The target is a bacterial universal stress protein.

Target sequence: MAQIKKILCAVDLSEHSPAVADYAKTLAQGLNAQVLCLYVAPSLSQYVGFHVPPSSIENFVGEIVSGADATMNAFLAEQFPGVKVEGRVVTGYAAEEVLNLAEEQGVDLIIMGTHGRTGLDHVLFGSTAEKVVRKSAIPVMTIRYAE

Starting minibinder: SKSDEEIEKEIEEEIKEFSYSQRFYVRALLKQMRKHGFSVIELKYAVKYLKRKSKELSEEEFRELVKALIEAVKNQ

In silico complex, binder last:
Amino acid sequence: MAQIKKILCAVDLSEHSPAVADYAKTLAQGLNAQVLCLYVAPSLSQYVGFHVPPSSIENFVGEIVSGADATMNAFLAEQFPGVKVEGRVVTGYAAEEVLNLAEEQGVDLIIMGTHGRTGLDHVLFGSTAEKVVRKSAIPVMTIRYAE
Amino acid sequence: SKSDEEIEKEIEEEIKEFSYSQRFYVRALLKQMRKHGFSVIELKYAVKYLKRKSKELSEEEFRELVKALIEAVKNQ
Repeated sequence: MAQIKKILCAVDLSEHSPAVADYAKTLAQGLNAQVLCLYVAPSLSQYVGFHVPPSSIENFVGEIVSGADATMNAFLAEQFPGVKVEGRVVTGYAAEEVLNLAEEQGVDLIIMGTHGRTGLDHVLFGSTAEKVVRKSAIPVMTIRYAE
Repeated sequence: SKSDEEIEKEIEEEIKEFSYSQRFYVRALLKQMRKHGFSVIELKYAVKYLKRKSKELSEEEFRELVKALIEAVKNQ
């Protein structure tokens, strides 16, 4: 019998994220599992400008990440009452960071939305969800929500 | 917590605090960030950062910063 003790809930912190979190909360409560909630901010580490110090890009990213951290903390408090939950904000490529963290933390189930913020309505999966499903060594639950 | 629409309205009010020429570059950056999947919260903090930099930098330095950020977003 499969044991699900740690769930990775990948969110984009959009207005659709509560729907994804609700499923993660429901499963965590029913299985007595803990949740690791992940947001991946876009990476801007590559830079080629001539008149702008590299630290300016790093500081810009730092300001954005600090805002995402504050948003994550509020999101966890609202969505996961009574559930053992930890939030993580990282920068990188979303699918890669989801898969890496799932492996590093011994995650048993990945839960994520089918689409990102770009909302390409004519496709079944966004590129992040497609890559995670194709490459994951563990089960992936994808949540389709009203757009 | 605030809706995305409410946050977008706050962003528009913040943009009015830039000079006319600065607003052009700030709006161009936000357009690229939306296109590349940045959340409204990230847009809000991007504007906060740029407001601080607009007080620290010359007009030319500010323009070059925003152009570099636009390029960084386009090339991710």

All structures, and the effects of all substitutions, are computed predictions rather than measurements.

## Candidate 1: F38W+S39T

Engineered into the starting binder, F38W+S39T tightens predicted binding. In a binder loop, Phe38 rests against target Pro42 and Leu44. The larger tryptophan also reaches target Phe60 and Ile64, plausibly burying more hydrophobic surface. Binder residue 39 trades target Arg117 for Asp12. Either substitution could be responsible, and both enter the parent sequence, the design on which later candidates build.

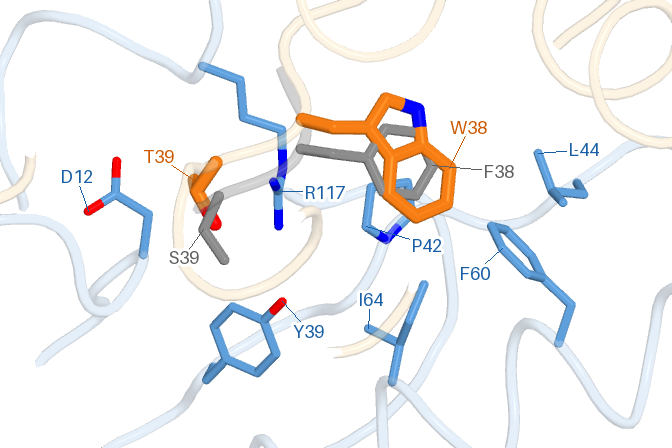
F38W+S39T near target Asp12, Pro42, Leu44, Phe60 and Ile64, with old side chains gray, new ones orange and target residues blue. Here and below, any dashes link polar atoms that lie close in one sampled model; the text follows the consensus of the predictions, so the two can differ.

## Candidate 2: A46G+Y49F

Our model suggests that A46G+Y49F enhances recognition of the target. In binder helix 3, Ala46 lies against target Phe60, whereas glycine only grazes Phe60 and Ile64. Binder Phe49 gives up tyrosine's hydrogen bond to the target Ser56 backbone but keeps Asn59, Phe60 and Glu63. Trimming these side chains may let the helices settle together more comfortably. Both substitutions carry forward.

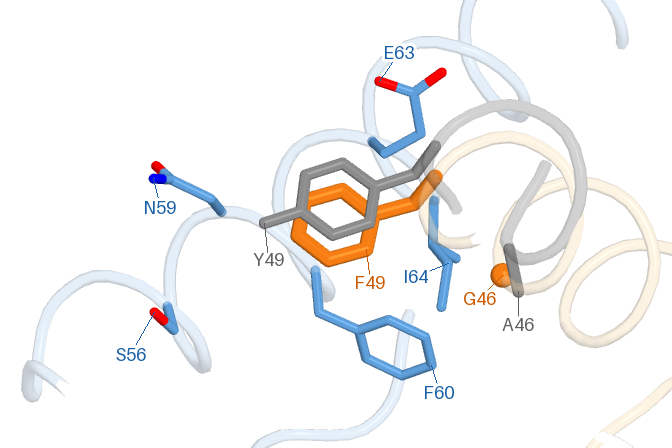
A46G+Y49F with target Ser56, Asn59, Phe60, Glu63 and Ile64.

## Candidate 3: E42Q+R52Y

The helix 3 pair E42Q+R52Y greatly weakens predicted binding. Binder Gln42 keeps glutamate's hydrogen bond to target Tyr39 but lacks its charge and its contact with Pro42. Binder Tyr52 cannot replace arginine's salt bridge to target Glu63, although binder Lys48 now forms one. Either lost charge could matter, and the parent sequence stays.

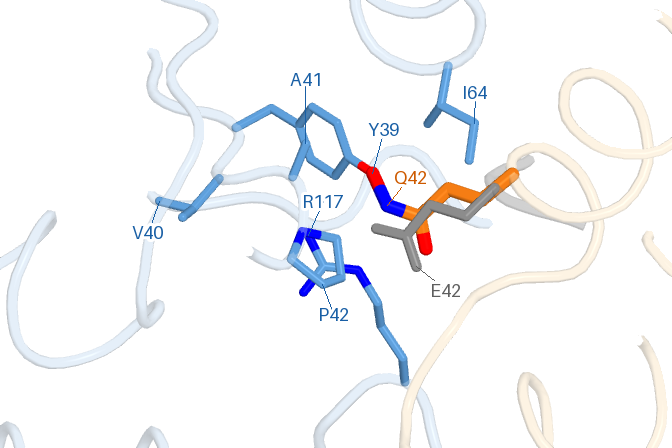
E42Q with target Tyr39, Pro42, Ile64 and Arg117.

## Candidate 4: R27Y+Y45F+L69I

Introduce R27Y+Y45F+L69I and you get an improvement in modelled binding. Binder residue 27, in helix 2, has no stable target partner before or after. Binder Phe45 still meets target Ile64 and Gly67, and Ile69 in helix 4 still meets target Ile57 and Phe60. Elsewhere, binder Lys48 gains a salt bridge to target Glu63, and binder Ala68 reaches target Tyr47, suggesting a subtle change in fit. All three substitutions join the parent sequence.

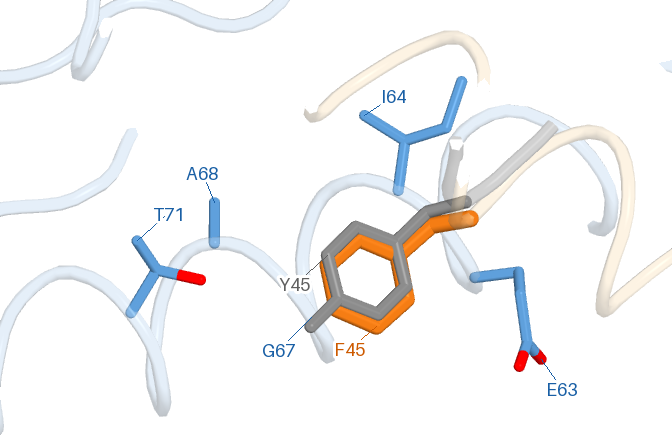
Y45F with target Glu63, Ile64 and Gly67.

## Candidate 5: G37D+T39H

If G37D+T39H were made, binding would probably be severely compromised. In the binder loop, Gly37 brushes target Arg117 and Thr118, while Thr39 sits against target Asp12. The variant cannot be placed reliably, so its contacts are unknown. The loop may need glycine's flexibility or lack room for larger side chains. Neither substitution is kept.

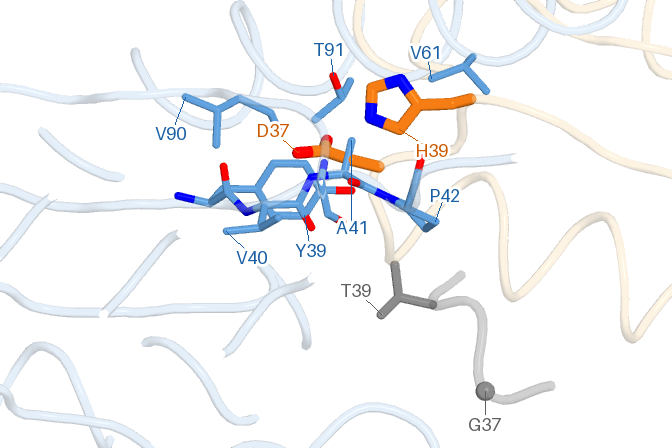
G37D+T39H laid onto the parent's pose, with target Tyr39, Val40, Ala41 and Pro42.

## Candidate 6: E42D+F49L+Q76H

The predicted outcome of E42D+F49L+Q76H is a large loss of binding. In the parent, binder Glu42 hydrogen-bonds to target Tyr39 and forms a salt bridge with Arg117. Binder Phe49 covers target Phe60, and the binder's terminal Gln76 touches target Leu44. No trustworthy complex emerges for the variant, perhaps because aspartate has less reach and leucine offers no aromatic face. The parent sequence stands.

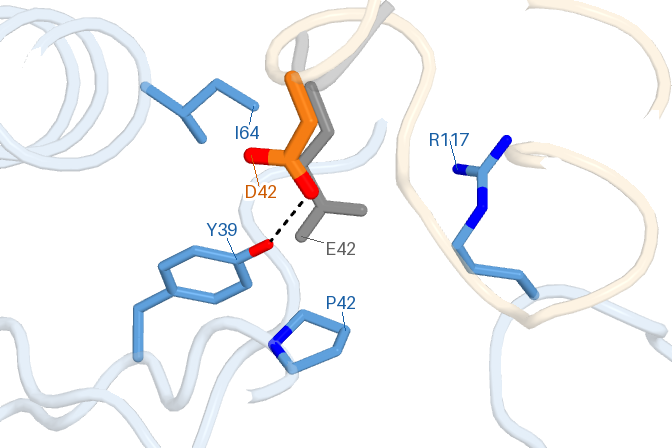
E42D with target Tyr39, Pro42, Ile64 and Arg117.

## Candidate 7: A68S+I69M

Built into the parent sequence, A68S+I69M sharply loosens predicted binding. In binder helix 4, Ser68 keeps target Val52 but loses Tyr47, and Met69 keeps target Phe60 but loses Ile57. Binder Leu29 and Ala72 also shed contacts. A polar hydroxyl and a flexible, unbranched chain seem a poor match for this nonpolar patch, and both are dropped.

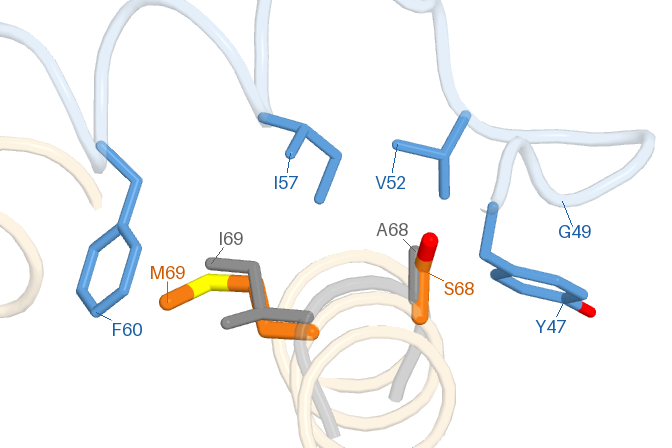
A68S+I69M with target Tyr47, Val52, Ile57 and Phe60.

## Candidate 8: E42K+E64R

Our model suggests that E42K+E64R strongly hinders recognition. Both substitutions reverse a charge, and the variant has no dependable placement. Binder Glu64 only skims target Val52, whereas binder Glu42 pairs with target Arg117. Repulsion between Lys42 and that arginine is therefore a reasonable inference, though it is not tested alone. The parent sequence is unchanged.

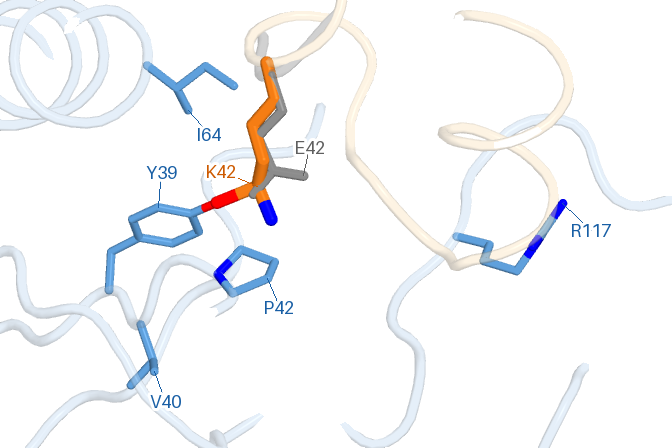
E42K with target Tyr39, Pro42, Ile64 and Arg117.

## Candidate 9: D4S+G46S

Placed in binder helices 1 and 3, D4S+G46S weakens computed binding. Binder Ser4 removes a like-charge encounter with target Glu15, but also loses packing and a hydrogen bond there. Binder Ser46 presses on target Phe60 where glycine leaves room, and binder Lys48 loses its salt bridge to target Glu63. These changes may outweigh any relief from repulsion, and neither substitution is retained.

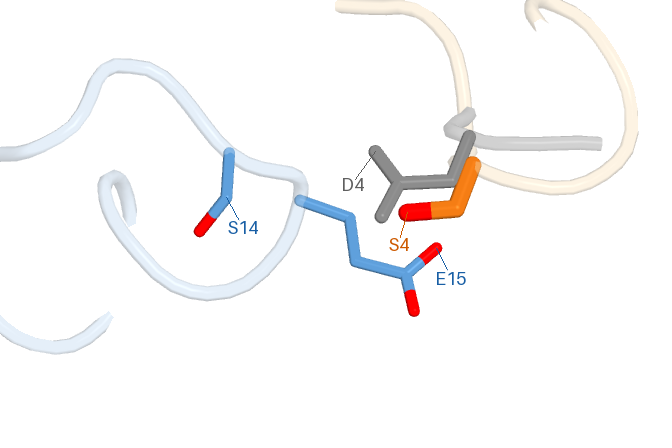
D4S with target Ser14 and Glu15.

## Candidate 10: E42D+F45P

Introduce E42D+F45P and the result is a steep decline in predicted binding. The shorter binder Asp42 still hydrogen-bonds to target Tyr39 but loses Pro42 and the Arg117 salt bridge. Binder Pro45 keeps target Ile64 and loses Gly67. Proline also lacks the backbone hydrogen-bond donor that a helix uses, so it may distort helix 3. The pair is set aside.

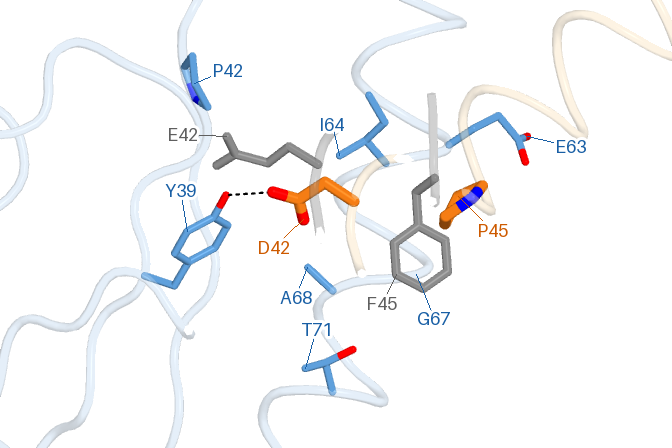
E42D+F45P with target Tyr39, Pro42, Ile64 and Gly67.

## Candidate 11: T39Y+F49M+R52K

With T39Y+F49M+R52K, binding would probably be badly impaired. In the parent, these binder positions meet target Asp12, the surface around Phe60, and Glu63, respectively. The variant's placement is too uncertain to yield contacts. Lysine preserves the positive charge, so a crowded loop or the missing ring at position 49 may matter more. None of the three carries forward.

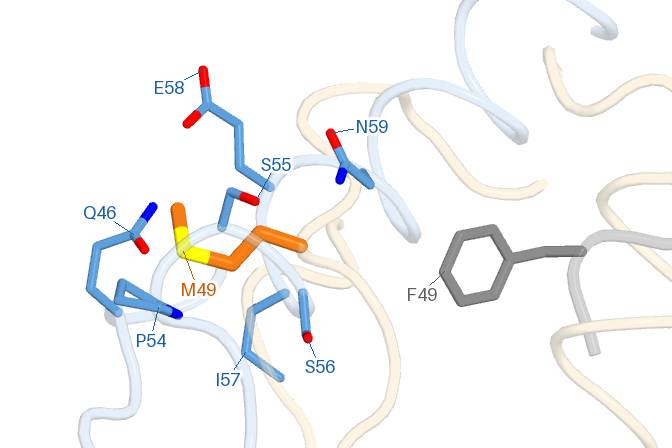
F49M laid onto the parent's pose, with target Ser56, Ile57, Glu58 and Asn59.

## Candidate 12: I69R+A72L

The expected outcome of I69R+A72L is a major loss of binding. In binder helix 4, Ile69 nestles against target Ile57 and Phe60, and Ala72 against target Leu44 and Ile57. The variant finds no convincing arrangement. Arginine would bring charge into this hydrophobic patch, and leucine might overfill it. The parent sequence remains.

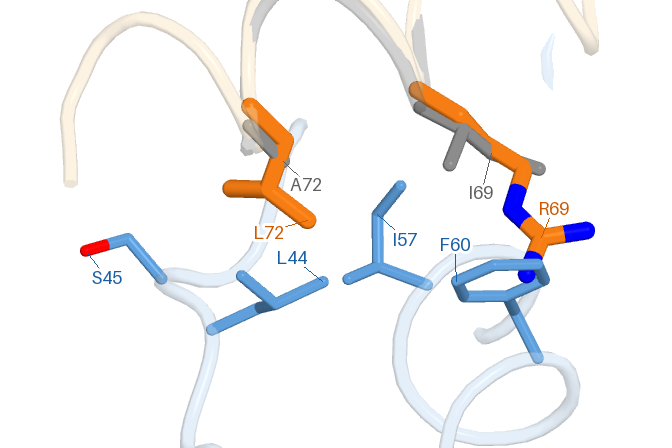
I69R+A72L laid onto the parent's pose, with target Leu44, Ser45, Ile57 and Phe60.

## Candidate 13: W38L+R52Q

Engineered into the parent sequence, W38L+R52Q roughly preserves predicted binding. Binder Leu38 keeps target Pro42 but loses Leu44, Phe60 and Ile64, while binder Gln52 gives up the salt bridge to target Glu63. The contacts do not explain why this costs so little, but neither Trp38 nor Arg52 appears indispensable. With no clear gain, the parent sequence stays.

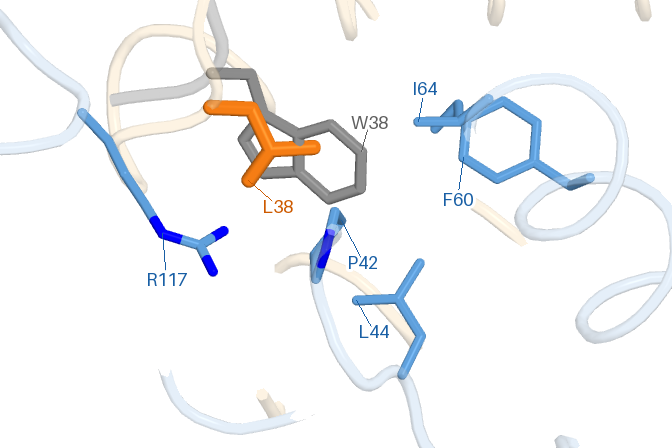
W38L with target Pro42, Leu44, Phe60 and Ile64.

## Candidate 14: W38G+G46T+I69V

Our model suggests that W38G+G46T+I69V greatly hinders recognition. Binder Gly38 retains none of tryptophan's packing, binder Thr46 adds bulk against target Phe60, and the shorter binder Val69 no longer reaches target Ile57. Binder Thr39 gains a hydrogen bond to target Tyr39, but the Lys48 salt bridge disappears. Lost hydrophobic cover and crowding may both contribute, and all three substitutions are discarded.

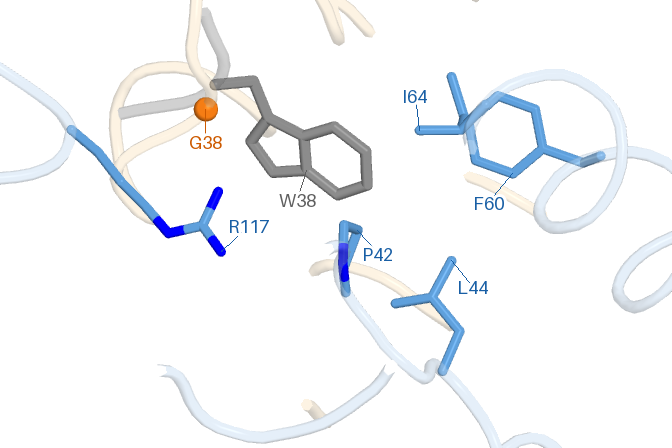
W38G with target Pro42, Leu44, Phe60 and Ile64.

## Candidate 15: I41S+F45Y+F49H

Along binder helix 3, I41S+F45Y+F49H severely weakens modelled binding. Ser41 loses isoleucine's faint contact with target Leu13 and Thr71. Binder Tyr45 and His49 keep their predecessors' partners, although binder Trp38 slips off target Phe60 as binder Leu50 meets it. Each substitution adds polarity, which may make this face costlier to bury. The parent sequence is retained.

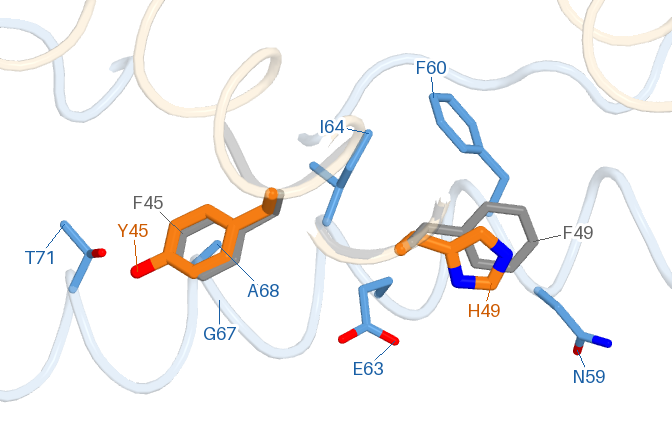
F45Y+F49H with target Asn59, Phe60, Glu63, Ile64 and Gly67.

## Candidate 16: F49L+A68E

Introduce F49L+A68E and you get a large drop in predicted binding. Binder Leu49 holds target Phe60 and Glu63 but loses Asn59. Binder Glu68 abandons alanine's partners, target Tyr47 and Val52, and merely grazes Ile57. A carboxylate is expensive to strip of water and probably suits this nonpolar site poorly. Neither substitution is adopted.

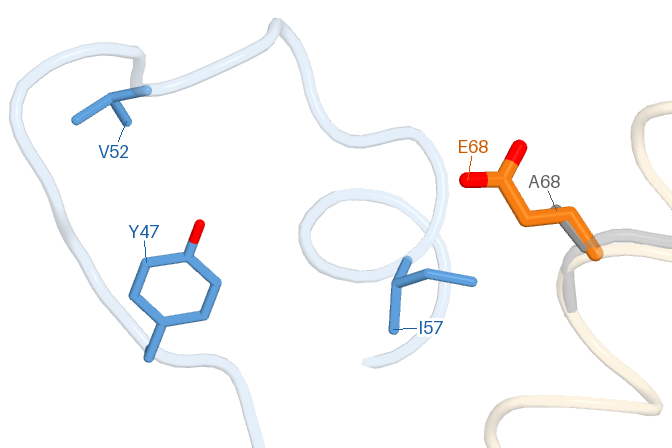
A68E with target Tyr47, Val52 and Ile57.

## Candidate 17: F45V+F49M+Q76L

If F45V+F49M+Q76L were made, binding would probably be heavily compromised. The binder loses two rings that lie along the target helix from Asn59 to Gly67, and its terminal residue beside target Leu44 changes. No reliable structure reveals the new contacts. Reduced aromatic packing and valine's low helix propensity are possible causes. The parent sequence holds.

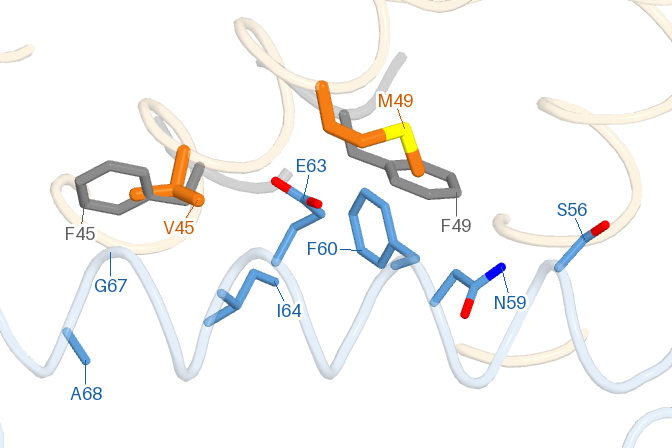
F45V+F49M with target Asn59, Phe60, Glu63, Ile64 and Gly67.

## Candidate 18: L29M+A72I

The computed outcome of L29M+A72I is a loss of binding. In binder helix 2, Met29 touches target Phe60 just as leucine does. Binder Ile72 adds target Tyr47 to alanine's partners, Leu44 and Ile57. However, binder Ile69 loses target Ile57, and binder Lys48 no longer rests against target Glu63. Extra bulk may displace neighbouring side chains, and the pair is not kept.

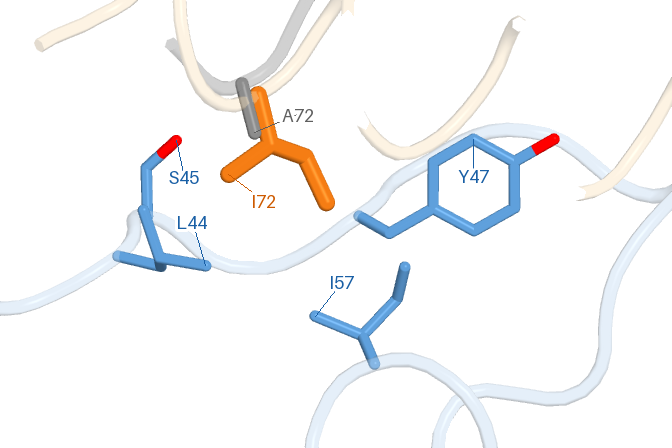
A72I with target Leu44, Ser45, Tyr47 and Ile57.

## Candidate 19: F45L+F49H+R52Q

Built into the parent sequence, F45L+F49H+R52Q greatly loosens predicted binding. Binder Leu45 keeps target Ile64 and Gly67 and adds target Ala68, while binder His49 retains phenylalanine's partners. Target Glu63, however, loses its salt bridges to both binder positions 48 and 52, and binder Trp38 leaves target Phe60. Because R52Q is tolerated in candidate 13, the ring replacements are the likelier cause. The parent sequence stays.

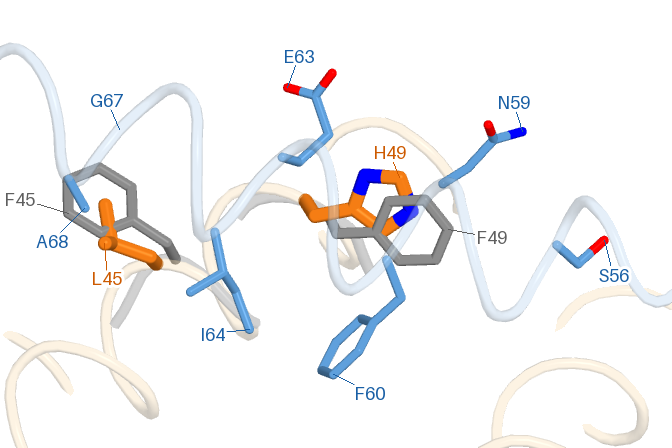
F45L+F49H with target Asn59, Phe60, Glu63, Ile64 and Ala68.

## The resulting design

Candidate 4 is the best overall, with predicted binding far stronger than the starting design's and a confidently modelled interface. It carries R27Y+F38W+S39T+Y45F+A46G+Y49F+L69I.

Final sequence: SKSDEEIEKEIEEEIKEFSYSQRFYVYALLKQMRKHGWTVIELKFGVKFLKRKSKELSEEEFRELVKAIIEAVKNQ

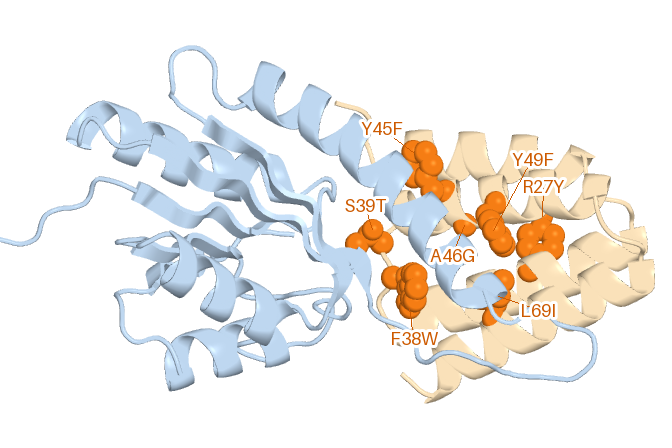
The final complex, with the target pale blue, the binder pale orange and side chains that differ from the start as orange spheres.

## What this target wants

The predictions favor hydrophobic cover around target Leu44, Ile57, Phe60 and Ile64. Since every candidate combines substitutions, preferences at single positions remain inferences. On the binder, the favored set is phenylalanine at 45 and 49, isoleucine at 69 and a sizeable nonpolar residue at 38, where leucine can stand in for tryptophan. Small residues appear to let these fit: glycine at 46 and alanine at 68 and 72.

Among polar contacts, the predictions favor glutamate at binder position 42, long enough to engage both target Tyr39 and Arg117. Binder Lys48 and Arg52 complement target Glu63, although Arg52 seems replaceable.

The modelled results argue against shortening, neutralizing or reversing the charge of binder Glu42, and against polar or charged side chains at 68 and 69. They also discourage histidine or aliphatic residues at 49, proline within helix 3, and extra bulk at 37, 39, 46 or 72.